# Fitting a nanobody to a DnaA C-terminal domain

How does a binder grip a surface where greasy side chains sit among arginines and lysines? Burying hydrophobic groups is favorable, but nearby charges still need water or a partner. That is the problem posed by this site on a chromosomal replication initiator DnaA C-terminal domain-containing protein from a Desulfobacteraceae bacterium.

Target sequence: MERRYQLEAMGYDFNTIVERISRIFKIAVKYILSPGKQPERVTARSVLAYWAVRELGISGTNIGKRLRISQSAVSRAVQRGEQLVSEHRLFLYDTRNA

Starting nanobody (VHH): QVQLQESGGGLVQAGGSLRLSCAASGTIFSIYFIGWYRQAPGKERELVAGIILGVRTIYADSVKGRFTISRDNAKNTVYLQMNSLKPEDTAVYYCAVGSPNGSPSVESADYWGQGTQVTVSS

Predicted complex (target, then binder):
């Protein structure tokens, strides 16, 4: 069974992962979703792009539209997000609410 | 294993300043959350300031504008600059590191320092 179908069955979608990231970084959802150069925003958006594309299977084109960035920027964000999640052992699901 | 060592506490008059240091051994400061907490007599330990994933700083409302957290990656050290100190800032200050897989909190801290006393006289 593909992981994304398991996550969908558990109720995970774009909105739940944005809320999860908002709690991890202690920044507002609107701040994450708007463009900007602040390090905490760029880092949060990278994790979001990674989880959305690689875990939920949302297309890079869809994520680019949602975040208002190019497909090449999405690809770089996904790569950076993968490194961040791996290095810091971030979990998509919120273990404190499980 | 991670060891955290605080220094820089002491006695200071109201309105004065102190800089606390937290030196880490055997750890990587960029892993998750590192923060300063304090515990006044008869009160629960509370978060004062922290750095999330090396990029996001947060502060308790009671210290905003007066305290500044910063880090020196080369020295594996985090600092808390405390200005305009008040008697109610009197507490034992602790450095701690933990996972941000929930909200940063006392419960999410994995490793603690021994604490350093800050006493602000009126």
């Amino acid at each position: 069974m593909e992981r994304r179908y398991q996550l969908e069955a558990m109720g995970y979608d774009f909105n739940t992962i944005v809320e999860r990231i908002s709690r991890i970084f202690k920044i507002a959802v609107k701040y994450i979703l708007s463009p900007g150069k602040q390090p905490e925003r760029v880092t949060a958006r990278s994790v979001l792009a990674y989880w959305a594309v690689r875990e939920l299977g949302i297309s890079g084109t869809n994520i680019g539209k949602r975040l208002r960035i190019s497909q090449s920027a999405v690809s770089r964000a996904v790569q950076r997000g993968e490194q961040l999640v791996s290095e810091h052992r971030l979990f998509l699901y919120d273990t404190r609410n499980a | 294993q991670v060891q955290l060592q605080e220094s820089g506490g002491g006695l200071v008059q109201a309105g004065g300043s102190l800089r606390l240091s937290c030196a880490a051994s055997g750890t990587i400061f960029s892993i998750y959350f590192i923060g300063w907490y304090r515990q006044a007599p008869g009160k629960e330990r509370e978060l004062v300031a922290g750095i999330i994933l090396g990029v996001r700083t947060i502060y308790a409302d009671s210290v905003k504008g007066r305290f500044t957290i910063s880090r020196d990656n080369a020295k594996n050290t985090v600092y808390l600059q405390m200005n305009s100190l008040k008697p109610e800032d009197t507490a034992v200050y602790y450095c701690a590191v933990g996972s941000p897989n929930g909200s940063p909190s006392v419960e999410s801290a994995d490793y603690w320092g021994q604490g350093t006393q800050v006493t602000v006289s009126s």

Every structure and binding outcome here is computed, not measured. Numbering runs sequentially along each chain, without an antibody scheme. Substitutions are always in the binder, whose recognition loops are CDR1, CDR2 and CDR3. Each variant is built from the current lead and compared with it.

## P100Y/S103G/P104D

Problem: The claim is that P100Y/S103G/P104D, in CDR3, improves on the starting design. Agree or disagree?

Solution: Agree; predicted binding is far better, and this becomes the current lead. The start has no reliable pose. Now binder Y100 lies against target I24, L90 and F91, hydrogen-bonding to R20 and the F91 backbone. Binder D104 forms a salt bridge with target R23 and a backbone hydrogen bond to K26, while G103 grazes target R96. An aromatic and an acid plausibly suit this greasy, basic surface, though removing two prolines may also matter.

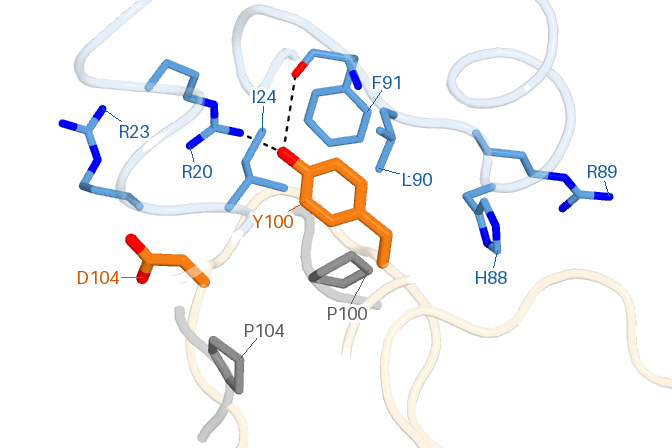
P100Y/P104D near target R20, R23, I24 and F91, with old side chains gray, new ones orange and target residues blue. Only one of the repeated predictions is pictured each time, with dashes for its possible hydrogen bonds; a bond that most other predictions lack is treated as absent in the text.

## I31T/Y32N/Y100W

Problem: Could I31T/Y32N/Y100W cost the binder some grip?

Solution: Yes, the predicted grip loosens greatly. In CDR1, T31 loses a backbone hydrogen bond to target H88, and N32 leaves target I24 for H88. The larger W100 sits against target I24 and K26, away from L90 and F91. The whole pose shifts, suggesting that one or both tyrosines help position it.

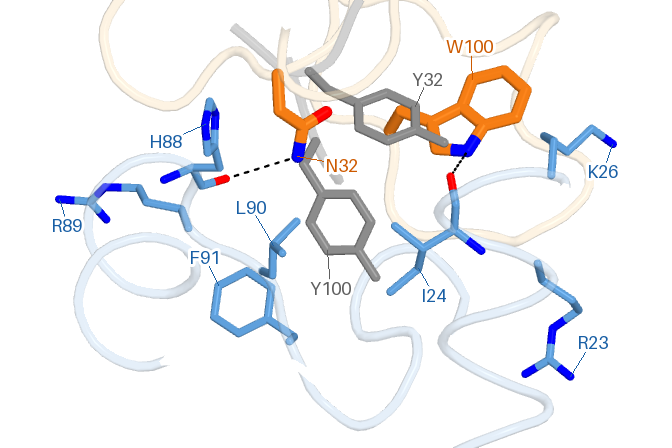
Y100W/Y32N with target I24, K26, H88 and F91.

## V106Y

Problem: Would you keep V106Y or drop it?

Solution: Drop it; predicted binding suffers. Valine and tyrosine at this CDR3 position both rest against target K26, so the larger ring finds no new partner. Binder Y100 even adds contact with target R89. The contacts do not explain the decline.

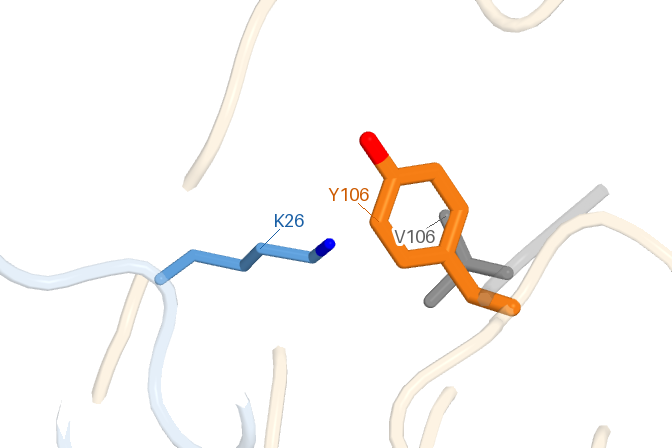
V106Y beside target K26.

## S30T/R56K/D104F

Problem: Does S30T/R56K/D104F make a better or a worse binder?

Solution: A far worse one in the prediction, with no dependable pose. In the lead, S30 meets target H88, and R56 in CDR2 hydrogen-bonds to the target K26 backbone while touching I27 and E40. Lysine has fewer hydrogen-bonding options, and phenylalanine cannot replace D104's salt bridge. Either could contribute.

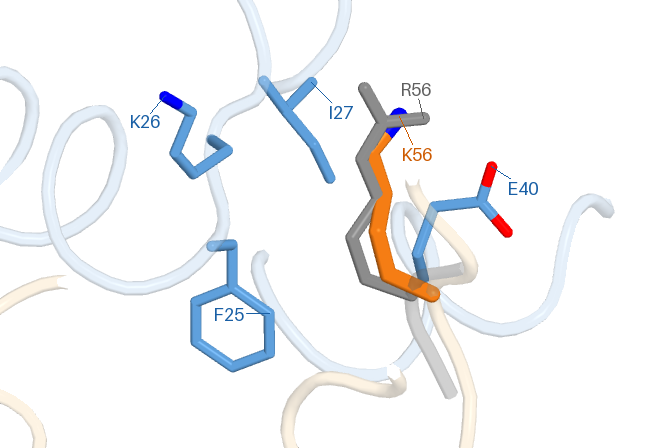
R56K with target F25, K26, I27 and E40.

## R56I/Y100F/D104N

Problem: Does R56I/Y100F/D104N push affinity up or down?

Solution: Predicted affinity goes sharply down, and no clear pose emerges. Each substitution removes a polar feature: the arginine that reaches the target K26 backbone, the tyrosine hydroxyl available to target R20, and the charge that pairs with target R23. Their separate costs are unknown.

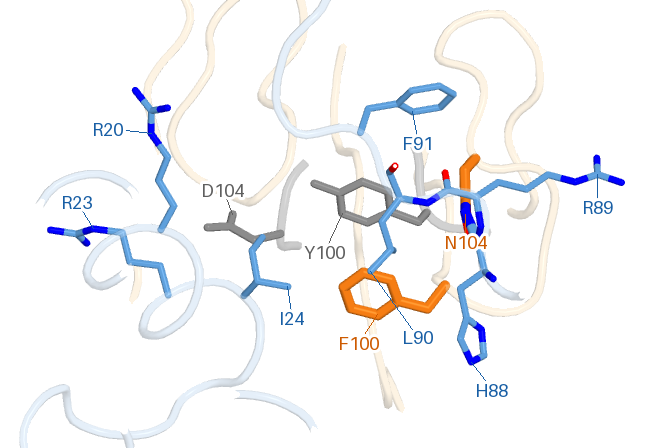
Y100F/D104N with target R20, R23, I24 and F91.

## F29S/R56K/Y100R

Problem: Suppose someone claims that F29S/R56K/Y100R beats the current lead. Do you agree?

Solution: Disagree; it is predicted to bind far worse and cannot be placed reliably. Binder F29 loses the ring that lies against target R89, and R56 again becomes lysine. Arginine at 100 would also bring charge to the target's I24, L90 and F91, probably a poor match.

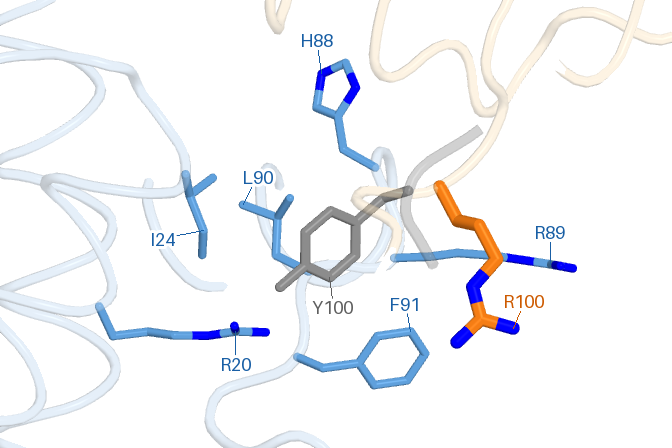
Y100R with target R20, I24, L90 and F91.

## V55Y/Y100M/N101D

Problem: Could V55Y/Y100M/N101D weaken the binder's hold?

Solution: Yes, the modelled hold weakens severely, leaving the pose uncertain. In the lead, V55 of CDR2 nestles among target F25, P39, E40 and T43, where tyrosine may be too large. Methionine lacks Y100's ring and hydroxyl, while N101D alters a residue that only brushes target F91 and R96.

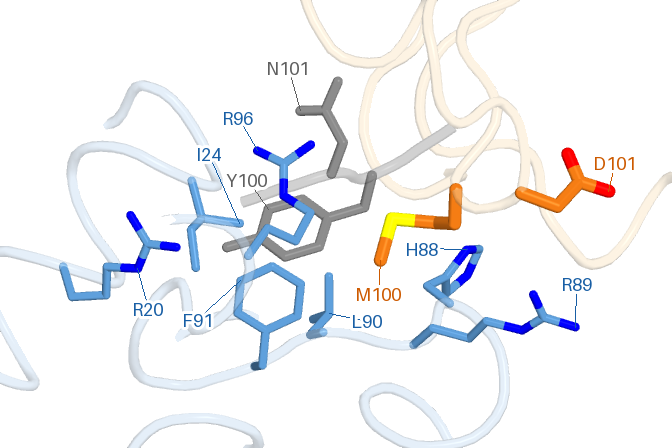
Y100M/N101D laid onto the lead's pose, near target I24, F91 and R96.

## F29I/I31V/Y100R

Problem: Is F29I/I31V/Y100R one to keep or drop?

Solution: Drop it; computed binding is worse. V31 preserves the backbone hydrogen bond to target H88, but I29 loses touch with target R89. R100 still meets target F91, yet gives up tyrosine's hydrogen bonds and sits near target R96, where like charges probably repel.

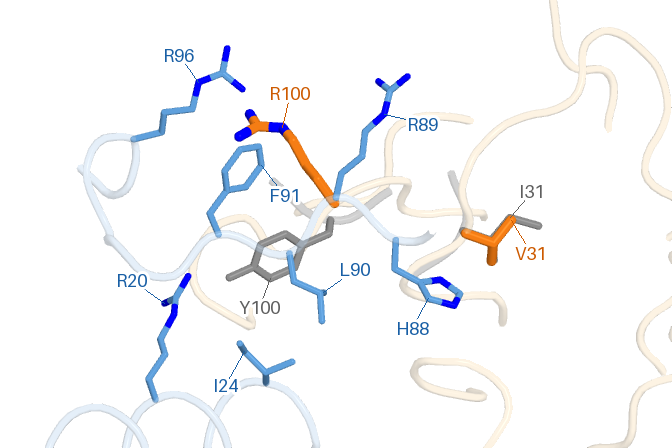
Y100R/I31V with target H88, F91 and R96.

## I52V/L53F/D104E

Problem: How would you assess I52V/L53F/D104E, better or worse?

Solution: Far worse by prediction, without a settled pose. In the lead's CDR2, I52 touches target K26, and L53 fits against target F25, H88 and L90. Shrinking one and enlarging the other may spoil that fit. Glutamate keeps the charge at 104 but changes its reach.

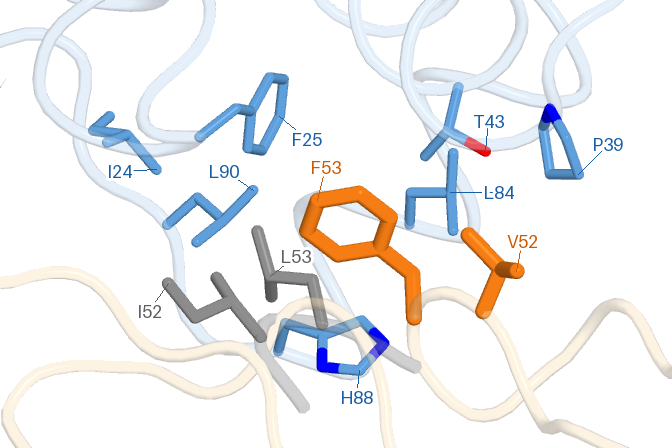
L53F/I52V with target F25, H88 and L90.

## I58L/N101Y/V106Y

Problem: Which way does I58L/N101Y/V106Y move affinity?

Solution: Up, in the prediction, and all three substitutions enter the current lead. L58 reaches target K26, where isoleucine has no steady contact. Y101 trades asparagine's glancing contacts for packing against target R20, R23 and I24, and position 106 stays against K26.

Elsewhere, S30 gains a hydrogen bond to target H88 as I31 loses its own. Y100 picks up target H88 and R89 but loses its bond to R20. Since V106Y alone is unfavorable, the gain plausibly comes from the other substitutions or from the combination.

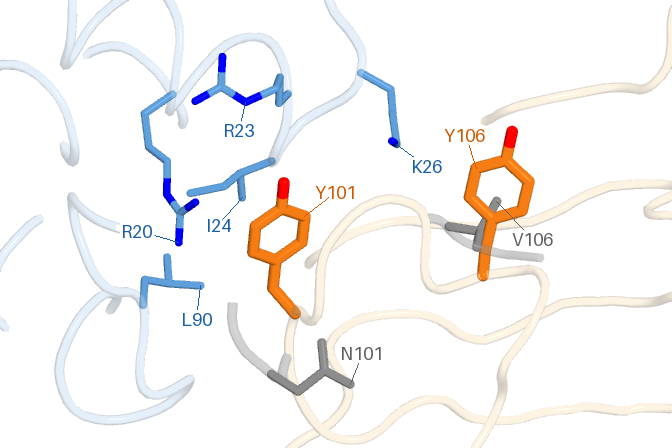
N101Y/V106Y near target R20, R23, I24 and K26, with the old binder laid onto the new pose.

## G102Y

Problem: The claim is that G102Y outdoes the current lead. Agree or disagree?

Solution: Agree; it is predicted to bind better and becomes the lead. Glycine at this CDR3 position offers only a backbone hydrogen bond to target R96. Tyrosine lies against R96, and its backbone bonds to that of target T95. Binder Y106 moves from target K26 to R96, while D104 takes over from Y101 in packing against target R23. Aromatic rings pair well with arginine's flat charged group, which may explain the gain.

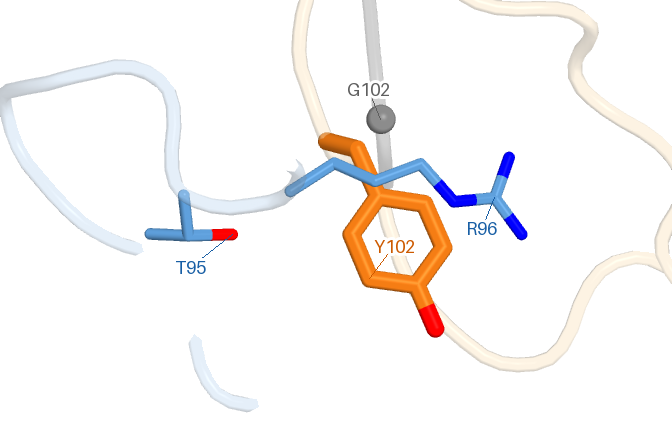
G102Y beside target T95 and R96.

## Y32F/L53I/S108E

Problem: Might Y32F/L53I/S108E loosen the grip?

Solution: Yes, the predicted grip is far weaker, with no convincing pose. The lead's Y32 rests on target I24 and hydrogen-bonds to its backbone, and phenylalanine lacks the hydroxyl for that bond. Isoleucine branches closer to the backbone than L53, perhaps fitting target F25 and H88 poorly. Binder S108 has no steady contact to lose.

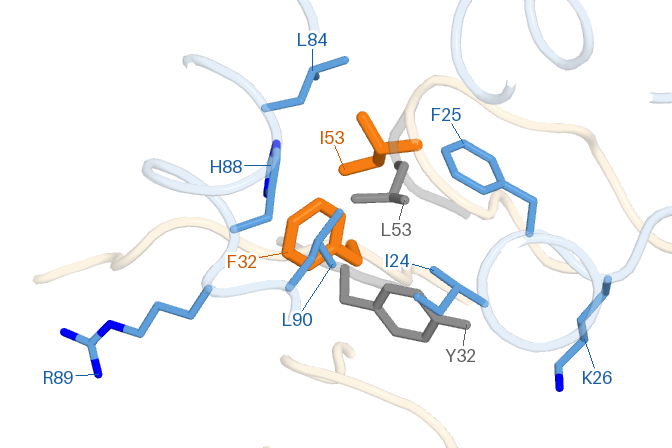
Y32F/L53I laid onto the lead's pose, near target I24, F25 and H88.

## Y32F/L53I/E107D

Problem: Would you keep or drop Y32F/L53I/E107D?

Solution: Drop it; modelled binding suffers badly, and the pose is again unresolved. Like S108, binder E107 in CDR3 has no regular target partner. Suspicion therefore falls on the shared pair, which faces target I24, F25 and H88.

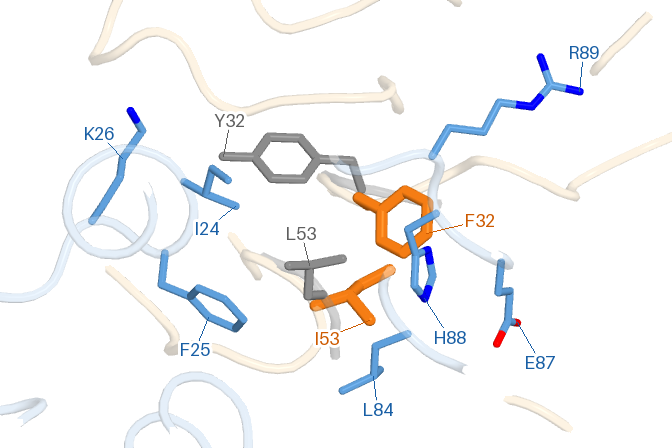
Y32F/L53I overlaid on the lead's pose, with target I24, F25, E87 and H88.

## Y32F/L53I/Y102R

Problem: Is Y32F/L53I/Y102R a better or a worse binder?

Solution: A far worse one, as computed, with no trustworthy pose. The same pair now accompanies loss of the ring against target R96. The recurring result implicates Y32F, L53I or both, without separating them.

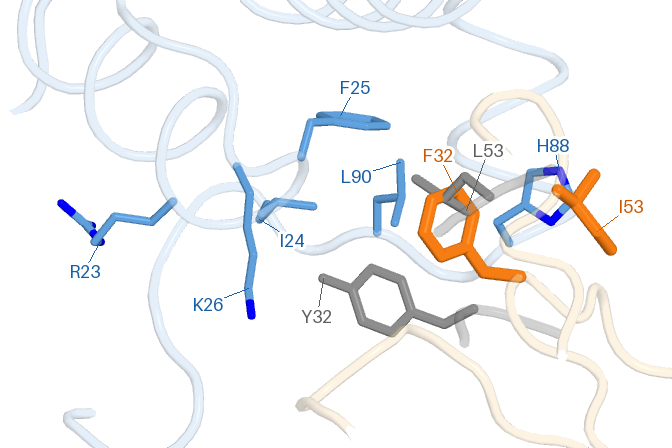
Y32F/L53I with target I24, F25, H88 and L90.

## Y102R

Problem: Does Y102R alone send affinity up or down?

Solution: Down, by prediction. R102 only skims target R96, and the backbone bond to T95 disappears. Binder Y106 also leaves R96, while S30 and Y100 lose interactions with target H88. New contacts from L53 to target L90 and R56 to target E40 do not compensate. Like glycine, arginine seems unable to match tyrosine's packing, and its charge may add a penalty.

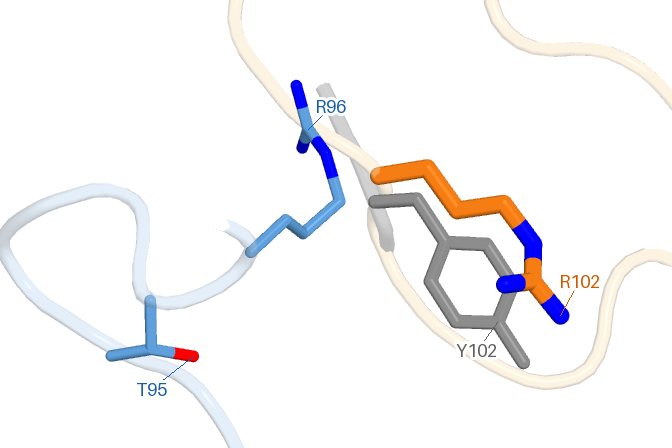
Y102R beside target T95 and R96.

## L53I/G54N/Y102R

Problem: Would you agree that L53I/G54N/Y102R improves on the current lead?

Solution: Disagree; predicted binding is far worse, with no firm pose. The loss exceeds that of Y102R alone, pointing to CDR2. L53I may disturb packing against target F25 and H88. Binder G54 has no steady contact, but replacing a flexible glycine could reshape the loop.

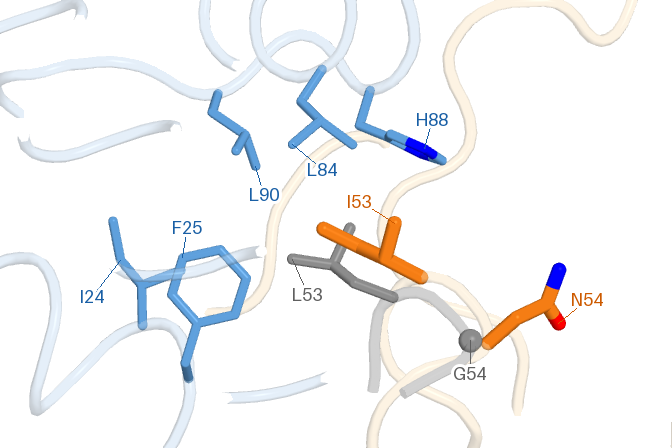
L53I/G54N with target F25, H88 and L90.

## Y100R/Y102G/Y106V

Problem: Could Y100R/Y102G/Y106V cost some grip?

Solution: Yes, the computed grip loosens. The lead's three CDR3 tyrosines cover target H88, R89 and R96. G102 and V106 make no lasting contact, and R100 puts a positive charge near target R96. Some packing appears elsewhere, but lost rings and repulsion probably outweigh it.

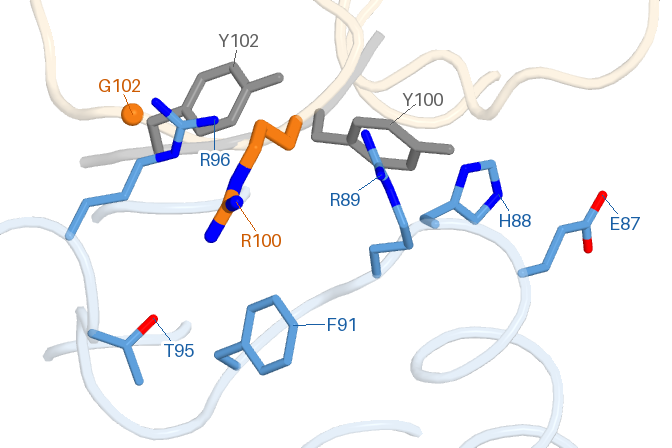
Y100R/Y102G with target H88, R89, T95 and R96.

## I31V/V55W/Y100M

Problem: Should I31V/V55W/Y100M stay or go?

Solution: It goes; predicted binding falls steeply, and no pose is well supported. Binder I31 only grazes target H88, so the other changes look more consequential. Tryptophan may crowd V55's space by target F25 and P39, while methionine removes the ring against target H88 and R89.

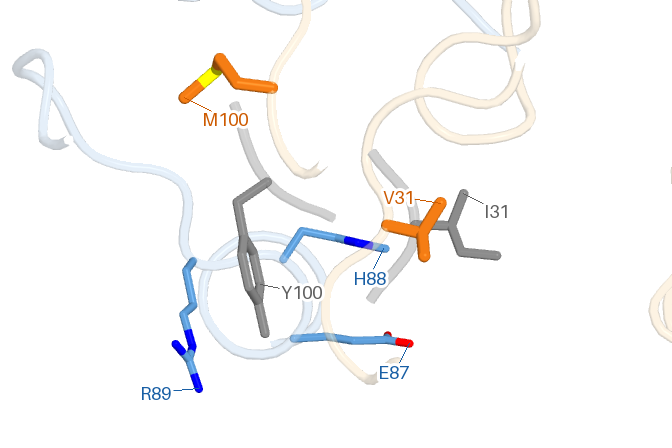
Y100M/I31V laid onto the lead's pose, near target E87, H88 and R89.

## I52M/G103T/D104G

Problem: In your view, does I52M/G103T/D104G raise or lower affinity?

Solution: It greatly lowers predicted affinity and leaves the pose in doubt. In this lead, I52 lies against target F25 and K26, while D104 touches target R23 and now forms its salt bridge with K26. Glycine erases that charge, methionine changes the packing shape, and threonine may restrict the loop at G103, which just brushes target D94.

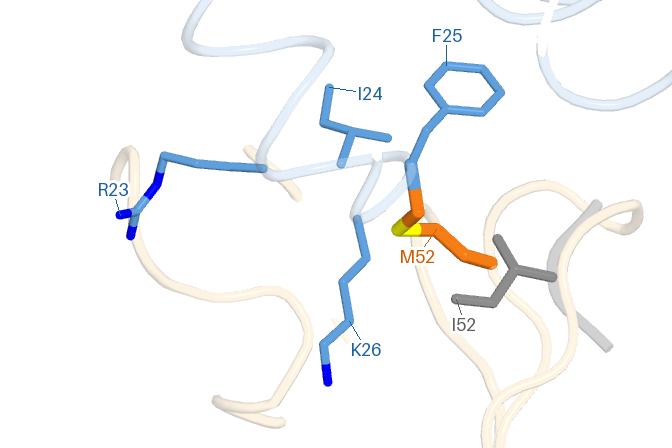
I52M with target R23, I24, F25 and K26.

## The final design

The best design is the G102Y variant, predicted to bind far better than the start, with a confidently modelled interface. It carries I58L/P100Y/N101Y/G102Y/S103G/P104D/V106Y.

Final sequence: QVQLQESGGGLVQAGGSLRLSCAASGTIFSIYFIGWYRQAPGKERELVAGIILGVRTLYADSVKGRFTISRDNAKNTVYLQMNSLKPEDTAVYYCAVGSYYYGDSYESADYWGQGTQVTVSS

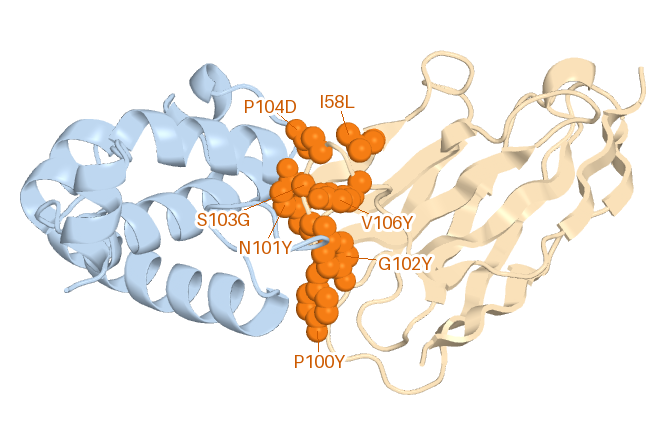
The final complex, with the target pale blue, the binder pale orange and side chains that differ from the start as orange spheres.

## What this target wants

The predictions favor a tyrosine-rich CDR3 supported by acids. Binder Y100 covers target H88 and R89, Y101 meets target R20 and I24, and Y102 and Y106 lie against target R96. Binder D104 and D110 form salt bridges with target K26 and R96, respectively. The evidence is cleanest at 102, where tyrosine beats both glycine and arginine. Rings do not help everywhere, as V106Y alone shows.

In CDR2, the favored design uses modest aliphatic side chains: I52, L53 and V55 around target F25, and L58 against target K26. Hydrogen bonds border this packing, from binder S30 to target H88, and from binder Y32 and R56 to the target backbone at I24 and K26.

The predictions argue against arginine at binder positions 100 and 102, near target R96. They also discourage bulky rings at 55, reshaping L53, replacing Y32, R56 or Y100, and altering D104. Apart from Y102R, these warnings rest on combined substitutions, so each individual cost remains an inference.